# Reading a nanobody's interface with a BrnT family toxin

The target is a bacterial BrnT family toxin: MKIEKVVIPAGIENKIESKHNVRVNEIRQALINEPRIRFAEKGNVKGNDVYVAFGRTFGGRYLSVFFVYKPENKTGIVISARDMTKKERKAYGKK

The starting nanobody, numbered sequentially rather than by an antibody scheme: QVQLQESGGGLEQPGGSLRLSCATSGVTVGDLFVGWYRQAPGKQRELVATFFSPSFTDYADFVEGRFTISRDNAKNTVYLQMNGLRPEDTAVYYCHAEDLALVRGPVYNYWGQGTQVTVSS

Backbone model:
Amino acid sequence: MKIEKVVIPAGIENKIESKHNVRVNEIRQALINEPRIRFAEKGNVKGNDVYVAFGRTFGGRYLSVFFVYKPENKTGIVISARDMTKKERKAYGKK
Amino acid sequence: QVQLQESGGGLEQPGGSLRLSCATSGVTVGDLFVGWYRQAPGKQRELVATFFSPSFTDYADFVEGRFTISRDNAKNTVYLQMNGLRPEDTAVYYCHAEDLALVRGPVYNYWGQGTQVTVSS
């Protein structure tokens, strides 16, 4: 999977900041800093399958970033982001 | 062009219920990231609920489990079921959508005209 463009809808940005205290630039950093990407959930509308990127901000914060991938324009559309769980951080660290 | 039309507002008693509808046209509703916002007189517009899928649905803290957002793809409609209404829920409620298809250039979000919800004291 190659992501050339990242879109964060304004409603999602507001929700992520208020509920998880995650900033847009932290989301972008997690997506470029050695992310591990996995399938998360099958969409119930074609083209809306959800993936998760496990990544680390430059400040050392470990994030799980959930996104829909649009392969026709290589775009990731962020729908949620939060801190990794303990299990996710352990898996990310194993390389 | 994408159009959003809200309906279902009205006057209700404290503890009552209302169901708001947002009919969408010009796009498949499944291609939209949708939400409900509200604005009381003299206040800033504030987020009430967002919906992408059943697993990616969120509510503002003040909702406190009283409202439910949902989407009916067959009817191309988004709903807000409002239960346990309070006087402080009095506001104009707006449907909002962002187009996830990314095909319309710089215009990615749309607003309805709003529907008034009034909860008497």

All structures and binding effects here are predictions, not measurements.

## 1. Position 56

Q: Is F to V at position 56 predicted to harm or help the complex?

A: Harm it, greatly. In the starting design, our first working design, CDR2 residue F56 rests against target E41, V50, F66, I79 and S80. Valine is probably too short to span that largely hydrophobic patch, and the variant cannot be placed reliably.

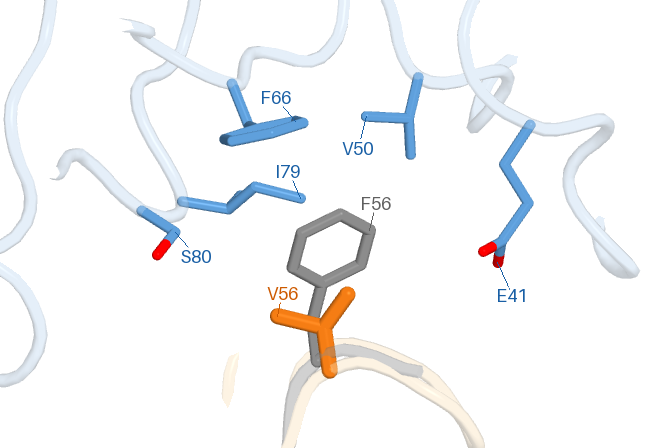
F to V at 56, overlaid on the earlier pose near target V50, F66 and I79, with the old side chain gray, the new orange and target residues blue. In every panel, a dashed line is a polar contact in that particular model; the text goes by what most predictions agree on, which may be fewer bonds.

## 2. Positions 52 and 59

Q: Would F to Y at position 52, with Y to R at 59, weaken or strengthen the predicted grip?

A: Weaken it sharply. Both sit in CDR2, where F52 lies against target V68 and I79, and Y59 grazes target K19. The variant's pose is uncertain, and either substitution could be responsible.

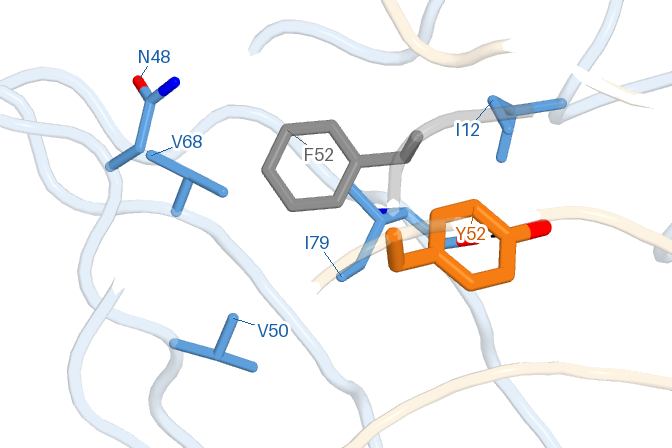
F to Y at 52, near target V50, V68 and I79.

## 3. Position 52

Q: Should I expect F to Y at position 52 alone to change binding?

A: No, predicted binding is about the same. Tyrosine keeps the ring's contacts with target V68 and I79, reaches target V50 and hydrogen-bonds to the backbone of target N48. CDR3 meanwhile gains some contacts and loses others. The working design keeps F52.

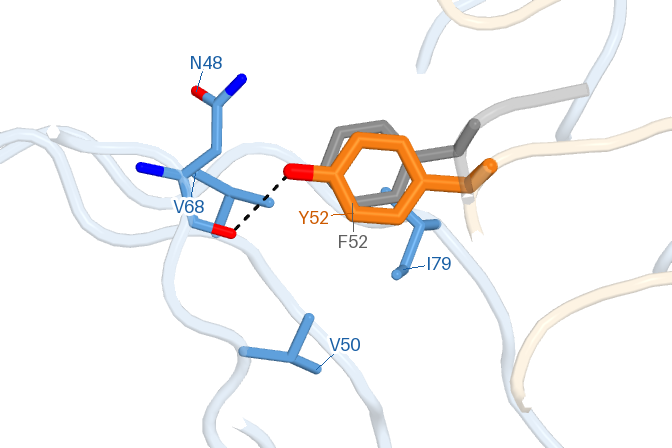
F to Y at 52, with target N48, V50, V68 and I79.

## 4. Positions 52 and 59

Q: Is F to Y at position 52, with Y to K at 59, harmful or helpful in the prediction?

A: Very harmful, and no dependable pose emerges. Since Y52 alone is tolerated, suspicion falls on lysine or arginine at 59, at least alongside Y52. A positive charge there may repel target K19.

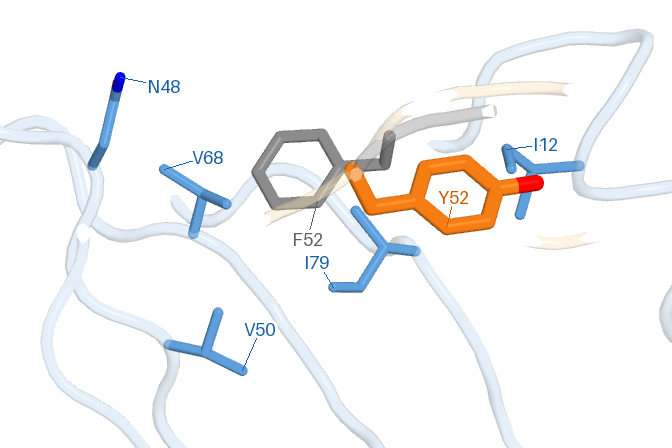
F to Y at 52, among target I12, N48, V50, V68 and I79.

## 5. Positions 58 and 102

Q: Does D to S at position 58, with L to M at 102, loosen or tighten the modelled grip?

A: It loosens it greatly. D58 in CDR2 forms a salt bridge with target K15, while L102 in CDR3 leans on target T75 and I77. Serine cannot supply that charge, a plausible cause, but the placement is unreliable and methionine may contribute.

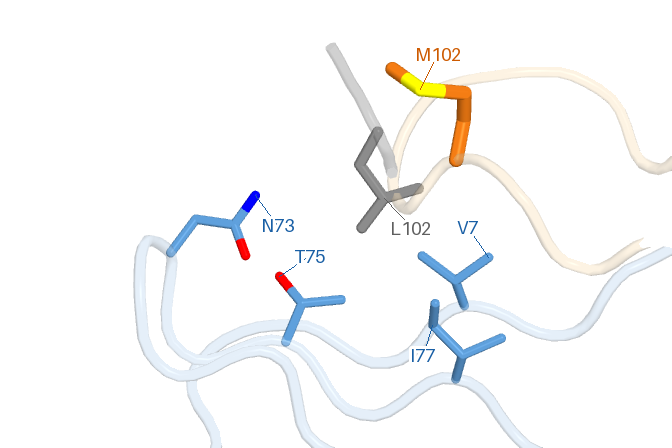
L to M at 102, near target N73, T75 and I77.

## 6. Positions 33 and 56

Q: Should I expect F to W at position 33, with F to Y at 56, to leave binding intact?

A: No, predicted binding worsens. F33 in CDR1 touches target I12. Tryptophan may crowd that spot, or tyrosine's hydroxyl may suit the hydrophobic patch around binder position 56 poorly. With no settled pose, both remain possible.

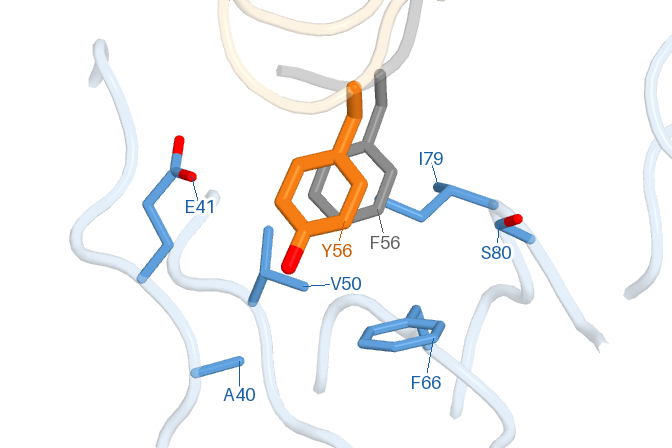
F to Y at 56, near target E41, V50, F66 and I79.

## 7. Position 59

Q: Is Y to W at position 59 predicted to hurt or help?

A: Neither; it is roughly neutral. Tryptophan only brushes target K19, as tyrosine does, and elsewhere binder R71 meets target N44. This peripheral position seems to accept another uncharged ring. The working design stays unchanged.

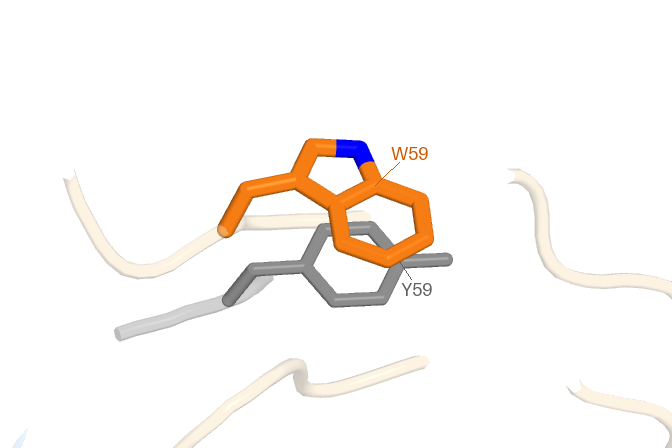
Y to W at 59, with no target residue close enough to draw.

## 8. Positions 58 and 108

Q: Would D to H at position 58, with Y to I at 108, weaken or strengthen the predicted hold?

A: Weaken it, leaving the pose in doubt. Histidine lacks the negative charge that pairs D58 with target K15. Y108 in CDR3 has no lasting target contact, so the lost salt bridge is the likelier cause, though isoleucine could disturb the loop.

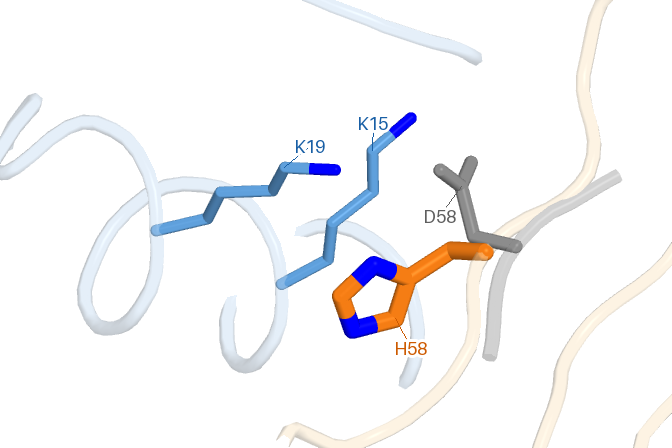
D to H at 58, beside target K15 and K19.

## 9. Positions 55 and 56

Q: Should I expect S to T at position 55, with F to L at 56, to alter binding?

A: Yes, for the worse, the prediction says. S55 in CDR2 hydrogen-bonds to target E41. Threonine keeps a hydroxyl but adds a branch, while leucine gives up the broad, flat ring of F56. Either might spoil the fit, and the variant finds no clear placement.

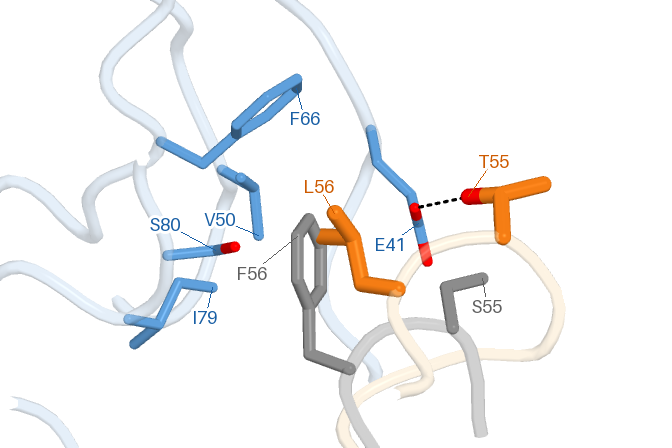
S to T at 55 and F to L at 56, near target E41, V50 and F66.

## 10. Position 33

Q: Is F to M at position 33 harmful or helpful to the modelled complex?

A: Roughly neutral. Flexible methionine keeps the contact with target I12 and reaches target I79, suggesting that a ring is unnecessary here. Binder D31 meets target V45, while binder E98 loses its hydrogen bond to the backbone of target A10. The substitution is not kept.

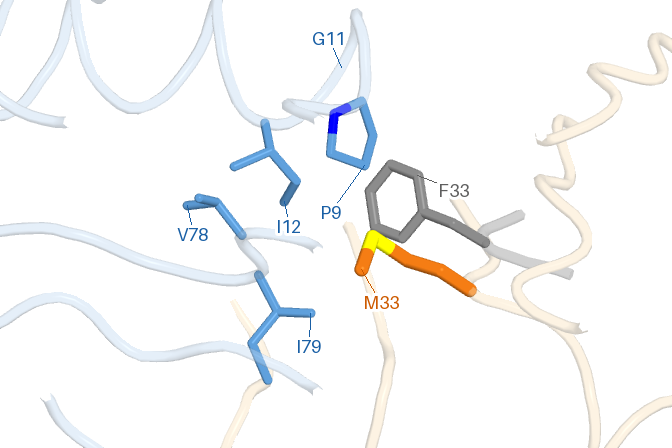
F to M at 33, near target P9, I12 and I79.

## 11. Positions 30 and 58

Q: Does G to D at position 30, with D to W at 58, weaken or strengthen the computed grip?

A: It weakens it severely. G30 in CDR1 skims target V45 and N48, where a charged side chain may be awkward. Tryptophan at 58 adds bulk and removes the charge facing target K15. The pose is unresolved, and neither substitution is isolated.

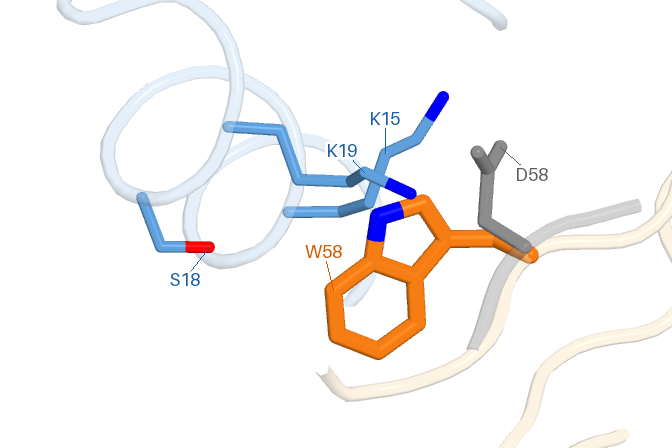
D to W at 58, overlaid on the earlier pose near target K15, S18 and K19.

## 12. Positions 33 and 52

Q: Should I expect F to L at position 33, with F to R at 52, to preserve binding or change it?

A: Change it, for the worse, with an uncertain predicted pose. Leucine remains hydrophobic beside target I12, whereas arginine brings a charge toward nonpolar target V68 and I79. That makes arginine the more plausible cause.

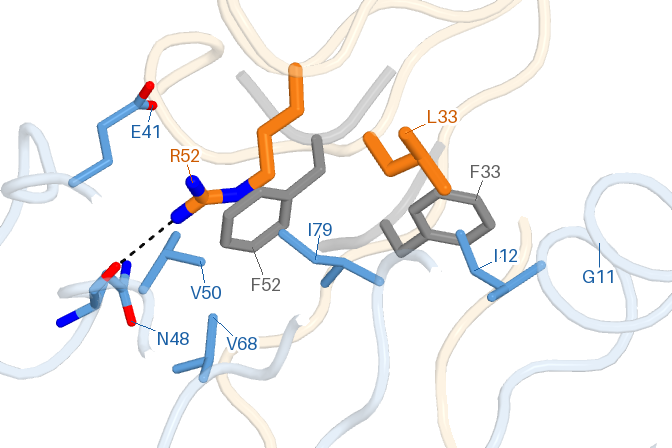
F to L at 33 and F to R at 52, near target I12, V68 and I79.

## 13. Position 52

Q: Is F to S at position 52 expected to harm or help the complex?

A: Harm it badly, with no trustworthy placement. Small, polar serine probably leaves target V68 and I79 uncovered. Together with the tolerance for tyrosine, this suggests the position needs a ring's broad surface.

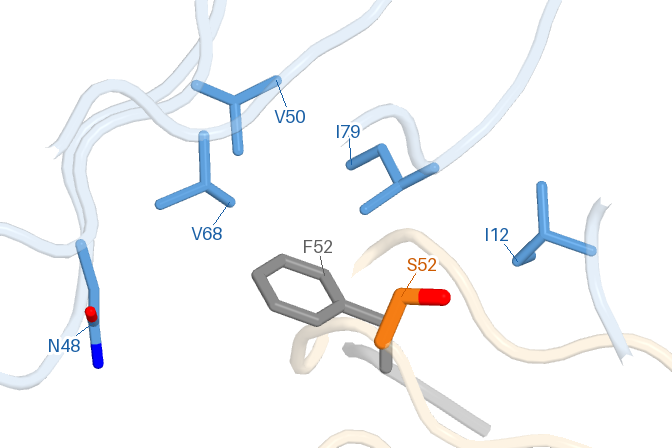
F to S at 52, near target V50, V68 and I79.

## 14. Positions 98 and 101

Q: Would E to Y at position 98, with A to R at 101, weaken or strengthen the predicted grip?

A: Strengthen it, and this variant becomes the working design. In CDR3, E98 touches target P9 and hydrogen-bonds to the backbone of target A10 and G11. Tyrosine trades those bonds for wider hydrophobic contact with target V7, P9 and I77. Framework Y37 now bonds to the backbone of target A10, and binder F33 reaches target P9 and I79, though F56 loses target S80.

Neither alanine nor arginine at 101 holds a steady contact. Tyrosine therefore looks the likelier contributor, but it is not tested alone.

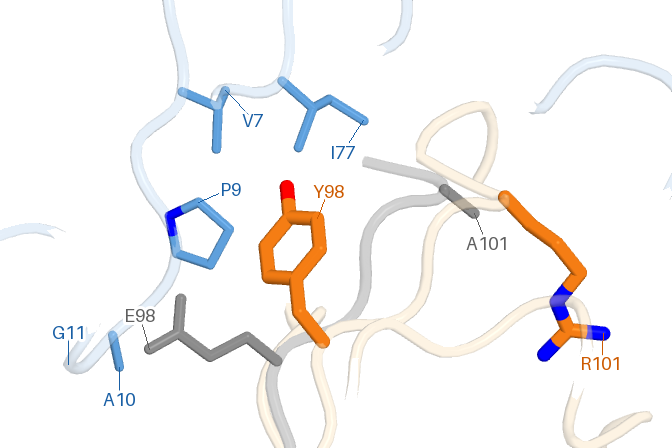
E to Y at 98 and A to R at 101, with target V7, P9 and I77.

## 15. Positions 31 and 33

Q: Should I expect D to N at position 31, with F to L at 33, to leave binding as it is?

A: No, predicted binding improves, and both substitutions join the working design. In CDR1, D31 only grazes target V45 and N48, whereas asparagine, whose amide can both donate and accept, hydrogen-bonds to target N48. L33 keeps target P9 and I12 but gives up I79.

Elsewhere, binder F56 regains target S80 and L102 reaches target K70, while framework Y37 and L47 lose contacts. The new hydrogen bond may explain the gain, but the credit belongs to the pair.

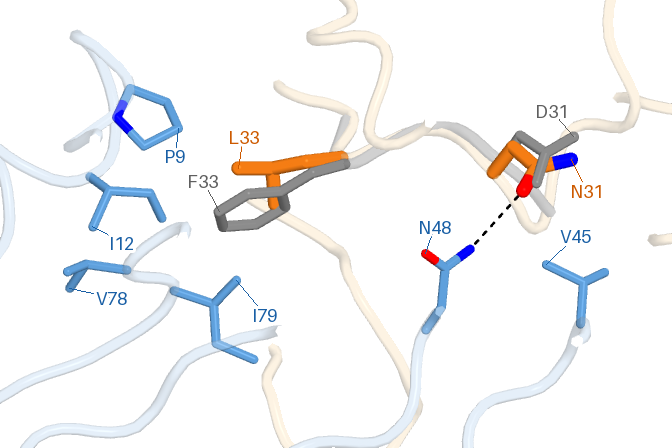
D to N at 31 and F to L at 33, near target P9, I12 and N48.

## 16. Position 106

Q: Is P to K at position 106 predicted to be harmful or helpful?

A: Helpful, so it is carried forward. Neither residue at this CDR3 position touches the target consistently, so direct contacts do not explain the gain. Removing proline may let the loop settle differently. Binder Y98 now hydrogen-bonds to the backbone of target G11, L102 reaches target N73 and L47 regains target K15, while L33 loses target P9 and F56 loses target S80.

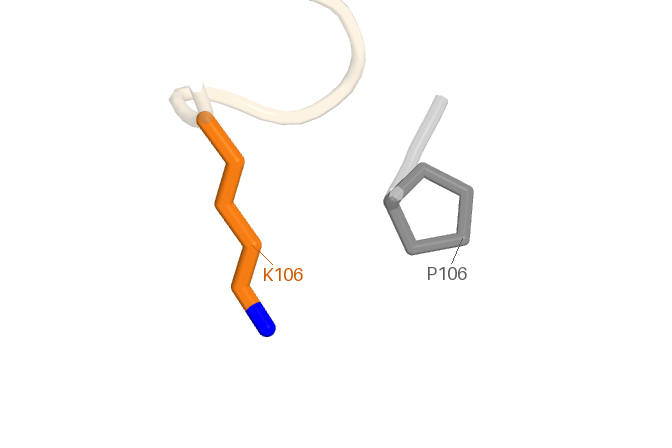
P to K at 106, with the old binder overlaid on the new pose and no target residue close enough to draw.

## What the predictions favor

The last working design is the best overall: QVQLQESGGGLEQPGGSLRLSCATSGVTVGNLLVGWYRQAPGKQRELVATFFSPSFTDYADFVEGRFTISRDNAKNTVYLQMNGLRPEDTAVYYCHAYDLRLVRGKVYNYWGQGTQVTVSS

It carries N31, L33, Y98, R101 and K106. It is predicted to bind far better than the start, and its modelled interface is well defined.

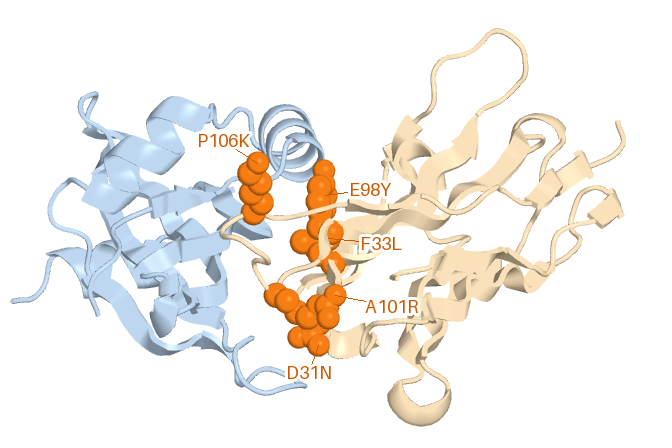
The final complex, with the target pale blue, the binder pale orange and side chains that differ from the start as orange spheres.

The predictions favor aromatic rings at binder positions 52 and 56, covering target V50, F66, V68 and I79. Phenylalanine suits both, and tyrosine is tolerated at 52. Position 33 accepts phenylalanine, methionine or leucine against target I12. In CDR3, Y98, L100, L102 and V107 extend the hydrophobic cover over target V7, P9, T75 and I77, and lysine is preferred to proline at 106.

Around this core, the favored design places polar partners: binder N31 for target N48, binder S53 and S55 for target E41, and an acidic D58 for target K15 and K19.

The clearest things to avoid are small side chains at 52 or 56. Losing the negative charge at 58, or adding a positive one at 52 or 59, also looks unfavorable, although that evidence comes only from paired substitutions.